A binder for this site on a BrnT family toxin has to cover a surface of mixed chemistry. Exposed strands place aromatic rings among acidic and basic side chains, and the adjoining loops add more charge. Burying a ring is usually favorable, while stripping water from a charged group has a cost, and here the two lie side by side.

The target sequence is: MTLNFEWDDEKAASNLTKHHVAFEDAMLVFYDPHRLDRYDGREDYGEDRFLTIALVGTVELAVAYTVRDDTIRLISARKAERHERHDYWKNR

The starting binder is a nanobody: EVQLVESGGRLVRTGGSLRLSCAASGSVSSINFMGWFRQAPGKEREVVALIFIGDGSTWHADFVKGRFTISRDNAKNTVYLQMNSLKPEDTAVYYCAAIGLLLAKRYWGQGTQVTVSS

Modelled complex:
């Protein structure tokens, strides 16, 4: 079954400029069986936001998302910070 | 499909304690994290505590910090919420939830009523 992804195009463009991570690449984190999930806060519209720390190629990413029905909505994506990378590899 | 069955909600007095349980069945290998949400009358449902299956880490909302503790029995696919120092504002229906990311799906239990009296 193929996962469904969505995002705001302006947010994706801003994220690419700021963090140098394309959302098209970021969505691949969800196929890492070793990914770690965390709670990341609440969106302005009352939606809960989660963070996945995962490996894409050779780069550890931290990807913020929400879950809507059967769709994962990407919010932001960046390189994982040192403590996040530590958590990822410790669990591996 | 995942099924979630909560139990343990009841009437308690202020300052009392209560333990909620949530048993998961069905496609339980698809669950990435589980937790507890609550909804008081006239309010939006809010997250209380989460446990992440991958590494066992937990998260608790600030409004329950130090009073509630989430835990999991790995062998039984059961999650618990230990609720101590209960206050009237903790009165709500408590829902167990599970998130299966490979299914992009959030599952809910039927809810269990917790009532904290003065």
């Amino acid at each position: 079954m193929t996962l469904n992804f969505e995002w705001d195009d302006e947010k994706a463009a801003s994220n690419l400029t700021k963090h140098h991570v394309a959302f098209e690449d970021a969505m691949l984190v969800f196929y890492d069986p070793h990914r770690l999930d965390r709670y990341d806060g609440r969106e302005d519209y009352g939606e809960d936001r989660f963070l996945t720390i995962a490996l894409v190629g050779t780069v550890e990413l931290a990807v913020a998302y929400t879950v809507r029905d059967d769709t994962i909505r990407l919010i932001s994506a960046r390189k994982a910070e040192r403590h996040e990378r530590h958590d990822y590899w410790k669990n591996r | 499909e995942v099924q979630l069955v909560e139990s343990g909600g009841r009437l308690v007095r202020t300052g009392g304690s209560l333990r909620l349980s949530c048993a998961a069945s069905g496609s339980v290998s698809s669950i990435n994290f589980m937790g507890w949400f609550r909804q008081a009358p006239g309010k939006e449902r809010e997250v209380v505590a989460l446990i992440f299956i991958g590494d066992g880490s937990t998260w608790h909302a600030d409004f329950v910090k130090g009073r509630f503790t989430i835990s999991r029995d790995n062998a039984k696919n059961t999650v618990y919420l230990q609720m101590n120092s209960l206050k009237p504002e903790d009165t709500a229906v408590y829902y167990c939830a599970a998130i299966g990311l490979l299914l992009a799906k959030r599952y809910w239990g039927q809810g269990t009523q917790v009532t904290v009296s003065s």

Every structure here, and every verdict on whether an edit helps or harms binding, is computed rather than measured. Residues are numbered sequentially along each chain, without an antibody scheme. All edits are to the binder, and each candidate is made from and compared with the current lead, initially the starting nanobody.

The first candidate combines p.Phe52Arg in CDR2 with p.Lys105His in CDR3, two of the three binding loops. Phe52 rests against the target's Asp37, Arg38 and Tyr39, while Lys105 only grazes its Val67 and Asp69. Provided both edits are present, the binder's hold is predicted to loosen greatly. The binder cannot be placed reliably on the target, so there are no new contacts to read, and neither edit can be singled out.

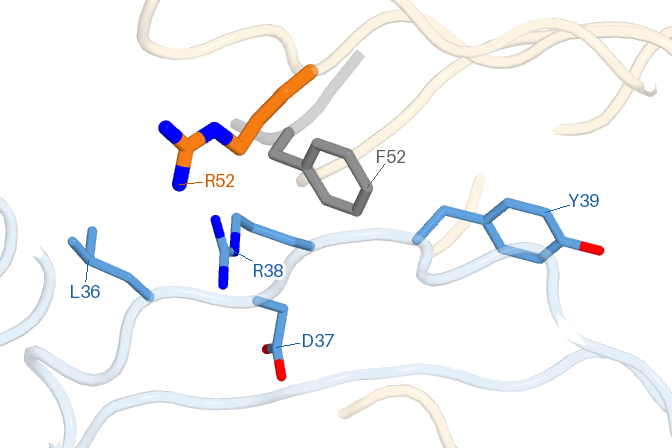
The p.Phe52Arg edit, with the old side chain in gray, the new one in orange and target residues Leu36, Asp37, Arg38 and Tyr39 in blue. Each close-up shows one of several predicted models, with close polar atoms joined by dashes; the discussion ignores those that don't recur across predictions.

The edit p.Arg106Lys changes a CDR3 arginine that brushes the target's Asp48, Phe50 and Val67. Should the binder carry it, affinity is expected to rise. Lys106 lies against Val67 and hydrogen bonds to its backbone, while the binder's Lys105 gains a salt bridge to target Asp70. The slimmer lysine may fit this strand better and help its neighbor settle. This candidate becomes the current lead.

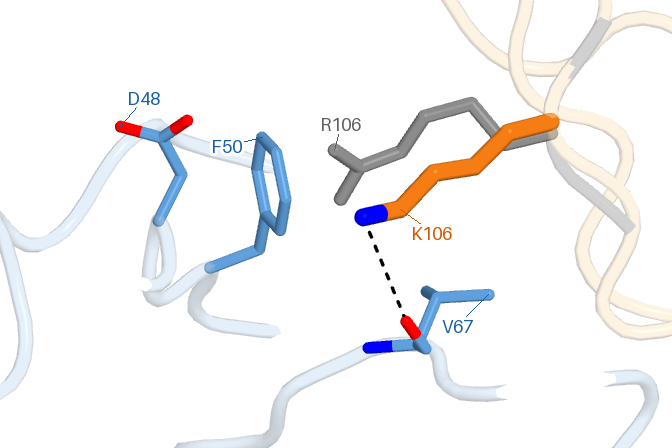
The p.Arg106Lys edit beside target Asp48, Phe50 and Val67.

Next door, p.Lys105Asp replaces the lysine now paired with target Asp70. Given this edit, predicted binding drops sharply. No dependable bound arrangement emerges, plausibly because an attraction to the target's acidic loop has become a repulsion.

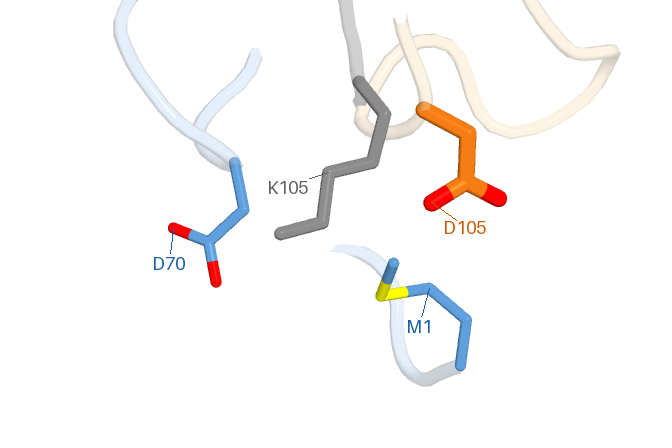
The p.Lys105Asp edit with target Met1 and Asp70.

In CDR1, p.Phe33Tyr adds a hydroxyl to a ring that sits against target Asp37 and Phe50. Modelled binding after the edit is weaker. Tyr33 keeps both contacts and hydrogen bonds to target Tyr65, and the binder's Leu50 and Phe52 now reach target Phe50. However, the bridge from Lys105 to target Asp70 disappears. The new hydrogen bond may not repay that loss and the cost of burying a polar group.

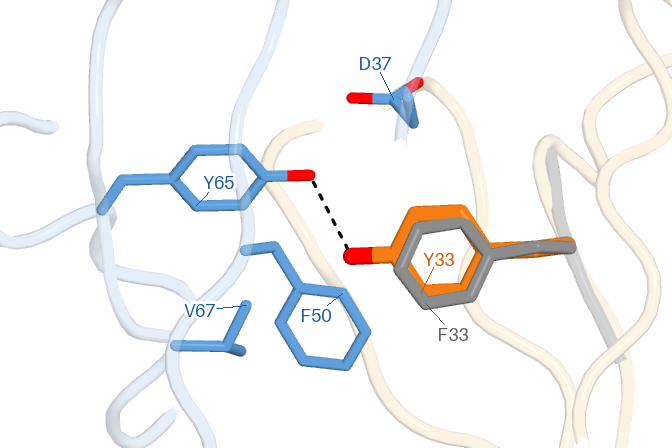
The p.Phe33Tyr edit among target Asp37, Phe50, Tyr65 and Val67.

Two CDR3 edits come together in p.Ile99Val and p.Lys106Leu. Ile99 skims target Val67, the residue whose backbone Lys106 bonds to. If the pair goes ahead, the current lead is predicted to remain much the better binder. Both new side chains make only glancing contact, and target Asp70 loses its salt bridge with binder Lys105 and its backbone hydrogen bond with binder Ala104. Leucine's inability to make a side-chain hydrogen bond is a likely factor, although Val99 could contribute.

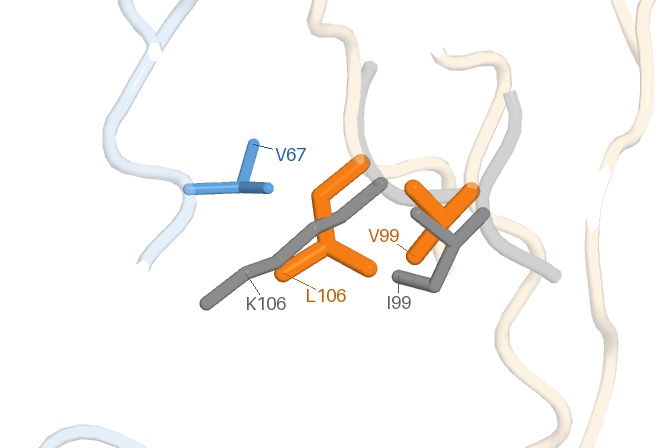
The p.Ile99Val and p.Lys106Leu edits around target Val67.

Also in CDR3, p.Leu101Phe alters a leucine nestled against target Arg35 and Tyr65. With this edit present, the computed hold loosens markedly, and the binder's position becomes uncertain. Both side chains are hydrophobic, so the trouble may be the size and rigidity of the ring.

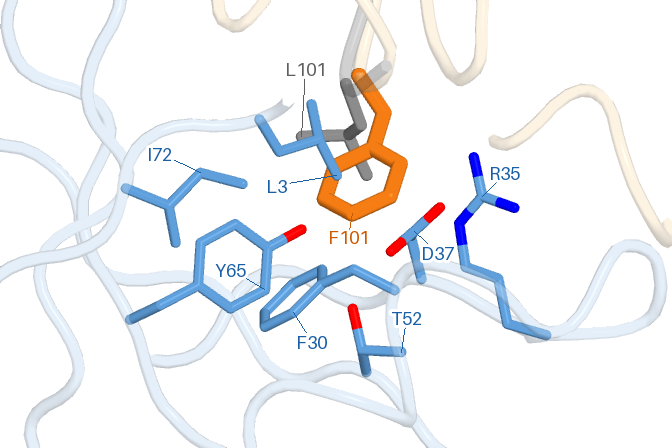
The p.Leu101Phe edit with target residues including Phe30, Arg35, Asp37 and Tyr65.

With p.Lys105Asn, a neutral amide replaces the CDR3 partner of target Asp70. Should the binder carry this edit, its predicted affinity falls steeply. The complex has no trustworthy geometry. Since asparagine brings no repelling charge, the result suggests that losing lysine's charge or reach is damaging enough.

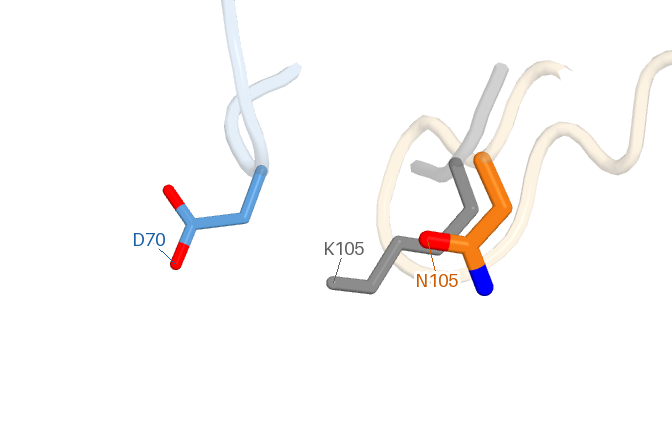
The p.Lys105Asn edit next to target Asp70.

The edit p.Phe33Lys puts a flexible, charged chain where the CDR1 ring meets target Asp37 and Phe50. Given this change, modelled binding drops a long way, and no clear binding mode is found. Although Asp37 offers an opposite charge, the position probably needs a nonpolar surface against target Phe50 more.

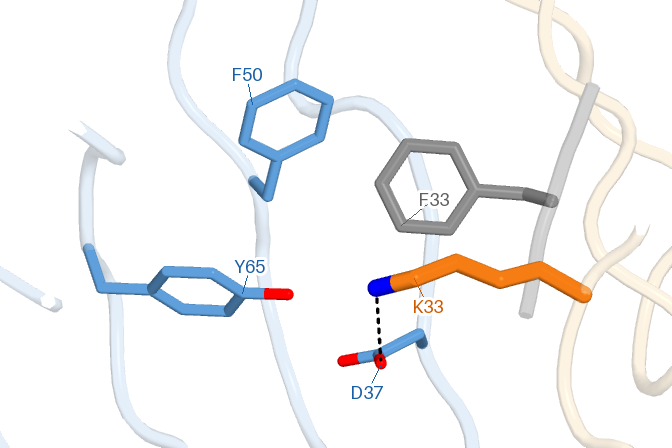
The p.Phe33Lys edit near target Asp37, Phe50 and Tyr65.

In CDR3, p.Ala104Ile enlarges a residue that touches target Asp70, Thr71 and Ile72 and shares a backbone hydrogen bond with Asp70. Binding afterward is predicted to be much weaker. Ile104 keeps those neighbors and adds target Leu3 and Asn4, but the backbone bond is gone, as is the salt bridge made by binder Lys105. The added bulk seems to push the loop out of alignment with Asp70.

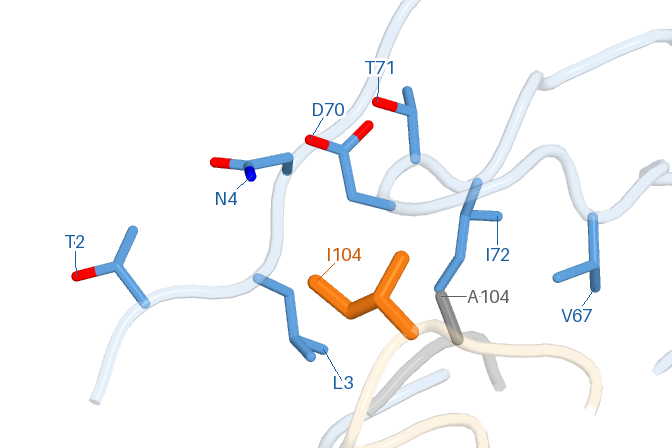
The p.Ala104Ile edit with target residues including Leu3, Asn4, Asp70, Thr71 and Ile72.

The edit p.Phe52Leu replaces the CDR2 ring lying along target Asp37, Arg38 and Tyr39. If it goes ahead, the current lead is expected to stay the better binder. Leu52 reaches only Asp37. Some contacts form elsewhere, but binder Arg45 loses a backbone hydrogen bond to target Arg42, and binder Asp55 parts from target Leu36 and Asn91. Leucine apparently covers this strand less well than a flat ring.

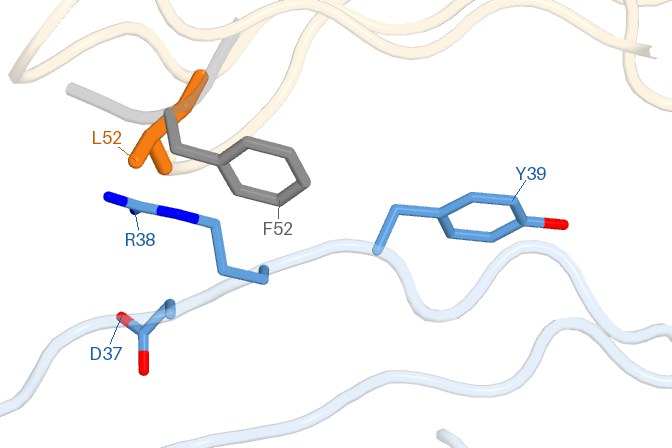
The p.Phe52Leu edit beside target Asp37, Arg38 and Tyr39.

In CDR3, p.Lys105Arg exchanges the lysine bridged to target Asp70 for another basic residue. Provided it is present, the binder's hold is predicted to tighten. Arg105 makes the same salt bridge, so the contacts alone do not explain the gain, though its broad guanidinium group may meet the carboxylate more favorably. The edit joins Lys106 in the current lead.

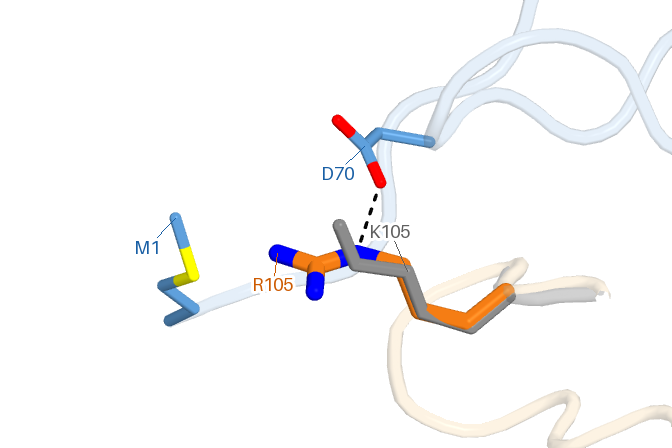
The p.Lys105Arg edit with target Met1 and Asp70.

Now p.Phe52Arg is tried alone, replacing the ring that spans target Asp37, Arg38 and Tyr39. Should the binder carry it, computed affinity falls heavily. No reliable placement results, even with a basic residue at binder position 105. Losing the ring and bringing a positive charge near target Arg38 could both matter.

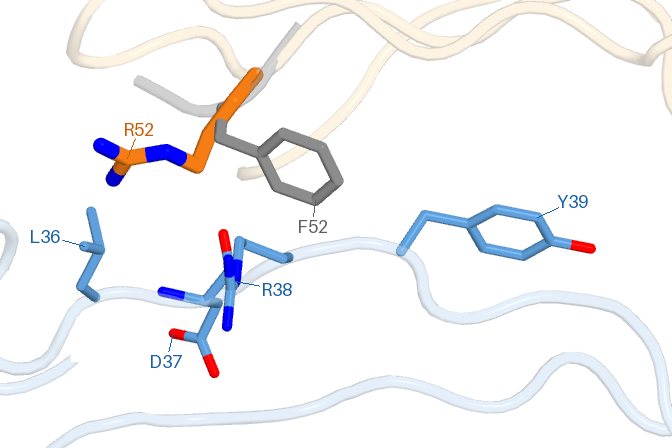
The p.Phe52Arg edit alongside target Leu36, Asp37, Arg38 and Tyr39.

In CDR1, p.Asn32Asp puts a charge on a residue in faint contact with target Arg35 and Asp37. Given this edit, predicted binding rises. Asp32 forms a salt bridge with Arg35, although it also sits near the like charge of Asp37. The attraction appears to outweigh the repulsion, with almost no change in size. Asp32 is carried into the current lead.

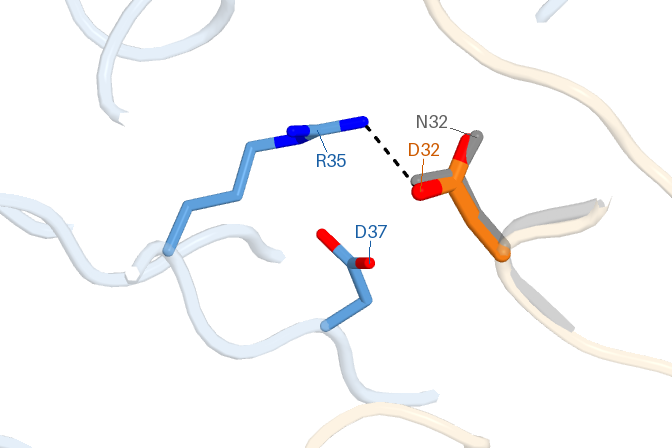
The p.Asn32Asp edit near target Arg35 and Asp37.

At the same position, p.Asp32Tyr swaps the partner of target Arg35 for a large aromatic residue. Modelled binding after the edit is far weaker, and the bound structure is too uncertain to interpret. Tyrosine cannot form the salt bridge and may also crowd the site.

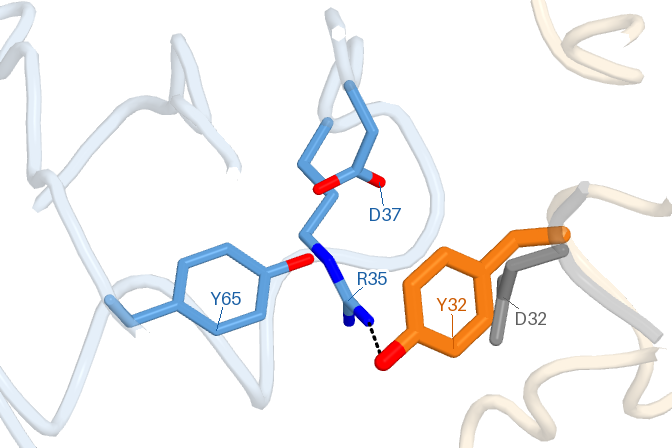
The p.Asp32Tyr edit with target Arg35, Asp37 and Tyr65.

The pair p.Leu50Phe and p.Phe52Trp enlarges two CDR2 side chains. Both originals touch target Tyr39, and Phe52 also meets Asp37 and Arg38 on that strand. If these edits go ahead, the current lead is predicted to bind better by a wide margin. The binder's new Phe50 keeps Tyr39, but Trp52 loses it. Despite some added contacts, binder Glu44 loses its salt bridge to target Arg42, and binder Gly54 its backbone hydrogen bond to target Asn91. The combined bulk may shift how the whole face sits.

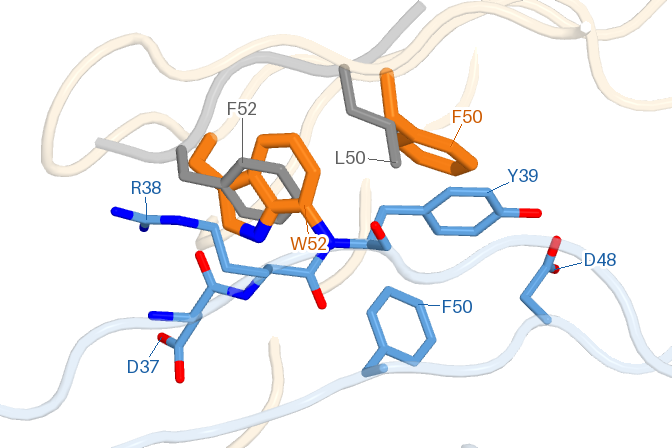
The p.Leu50Phe and p.Phe52Trp edits among target Asp37, Arg38, Tyr39, Asp48 and Phe50.

The edit p.Phe52Leu returns in a lead that now has Asp32 and Arg105, where Phe52 still covers target Asp37, Arg38 and Tyr39. With leucine present, the predicted hold loosens greatly. Leu52 only skims Asp37 and Arg38, and although contacts appear elsewhere, the same polar links from binder Glu44 and Gly54 are lost. A smaller side chain, it seems, can also unsettle this face.

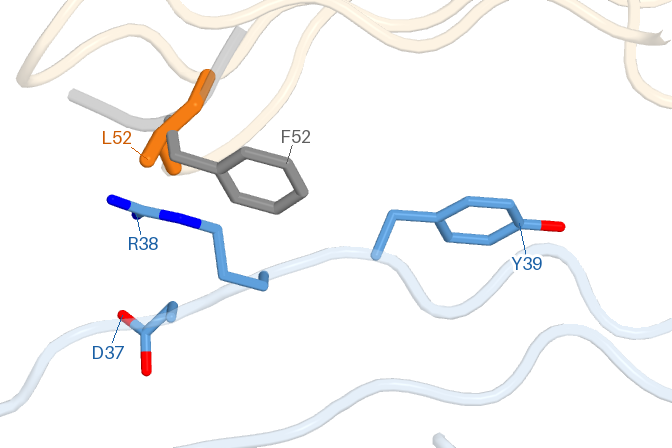
The p.Phe52Leu edit with target Asp37, Arg38 and Tyr39.

Another candidate joins p.Phe33Ile in CDR1 with p.Gly100Val in CDR3. Phe33 leans on target Asp37 and Phe50, while Gly100 has no consistent contact with the target. Should the binder carry both, its affinity is expected to rise. Ile33 keeps the ring's partners, and Val100 still makes no lasting contact.

The differences lie nearby. Binder Ile99 gains target Phe50, binder Leu101 gains target Asp37, and Leu102 takes over from Leu101 against target Phe30. A smaller residue at 33 might make room for CDR3, and valine might stiffen that loop, but their contributions cannot be separated. Both edits enter the current lead.

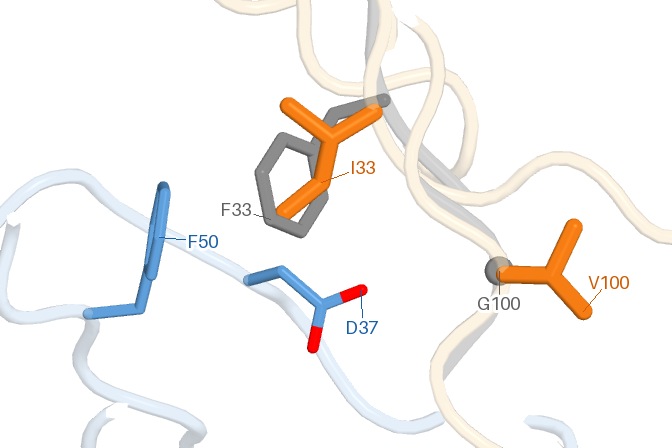
The p.Phe33Ile and p.Gly100Val edits with target Asp37 and Phe50.

The edit p.Asp32Gly removes the CDR1 side chain that pairs with target Arg35 and lies close to target Asp37. Given this edit, computed binding drops. Gly32 makes no stable contact, binder Leu101 trades target Asp37 for Arg35, and binder Leu102 leaves target Phe30. This supports the idea that the salt bridge is worth the nearby repulsion, though glycine's flexibility could also count.

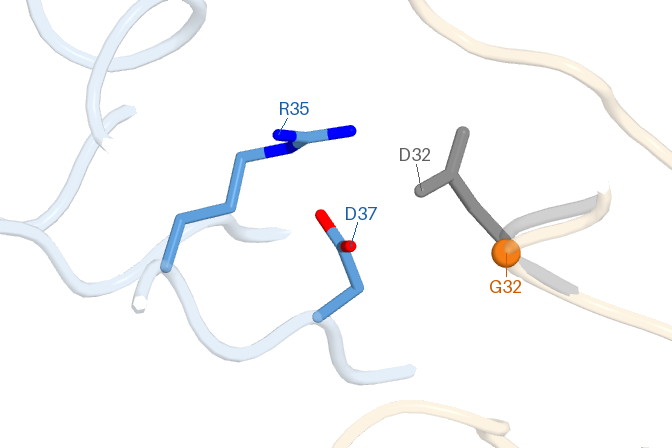
The p.Asp32Gly edit beside target Arg35 and Asp37.

With Ile33 and Val100 in place, p.Phe52Leu replaces a ring that now touches target Phe50 as well as Asp37, Arg38 and Tyr39. Predicted binding after the edit is weaker. Leu52 retains Asp37 and Arg38 but loses both aromatic partners, which again suggests that it lacks the ring's reach.

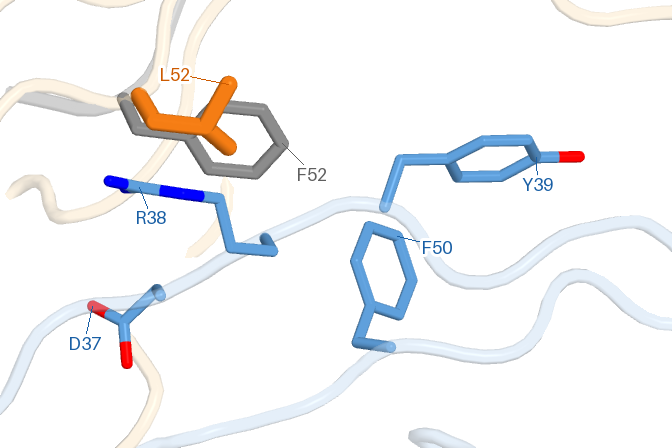
The p.Phe52Leu edit among target Asp37, Arg38, Tyr39 and Phe50.

The best design overall carries p.Asn32Asp, p.Phe33Ile, p.Gly100Val, p.Lys105Arg and p.Arg106Lys. It is predicted to bind far better than the starting nanobody, and its interface is modelled with confidence.

Its sequence is: EVQLVESGGRLVRTGGSLRLSCAASGSVSSIDIMGWFRQAPGKEREVVALIFIGDGSTWHADFVKGRFTISRDNAKNTVYLQMNSLKPEDTAVYYCAAIVLLLARKYWGQGTQVTVSS

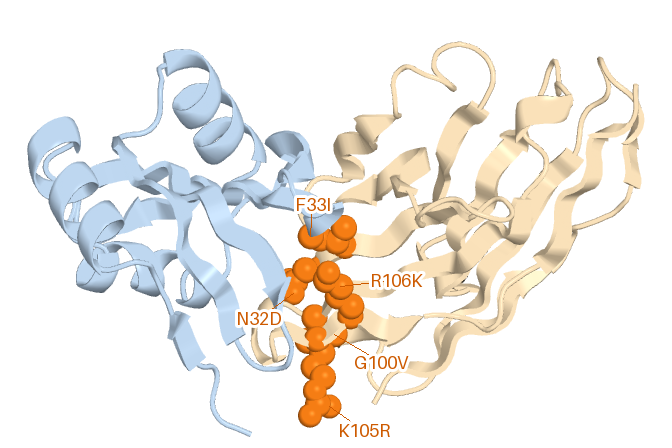
The whole final complex, with the target in pale blue, the binder in pale orange and the side chains that differ from the start as orange spheres.

Against this target, the predictions favor closely fitted nonpolar side chains over the strands. Binder position 52 does best with phenylalanine, spanning target Asp37 to Tyr39 and reaching Phe50, while binder Val47, Leu50 and Trp59 also gather around Tyr39. Position 33 suits a nonpolar residue, with isoleucine favored in the company of Val100. In CDR3, Ile99, Leu101 and Leu102 extend the coverage to target Val67, Tyr65 and Phe30.

Around that center, they favor matched polar partners. These are aspartate at binder position 32 for target Arg35, a positive charge at 105, preferably arginine, for target Asp70, and lysine at 106 for the backbone of target Val67. A small alanine at 104 preserves the backbone bond to Asp70. Binder Glu44 and Asp55 pair with target Arg42 and Arg38, although no edit tests them directly.

The predictions argue against extra bulk at binder positions 101 and 104 or at 50 and 52 together, leucine or arginine at 52, a hydroxyl or positive charge at 33, and removal of the charge at 32 or 105. In these models, a candidate that gains surface contact while giving up an established salt bridge or backbone hydrogen bond tends to bind less well.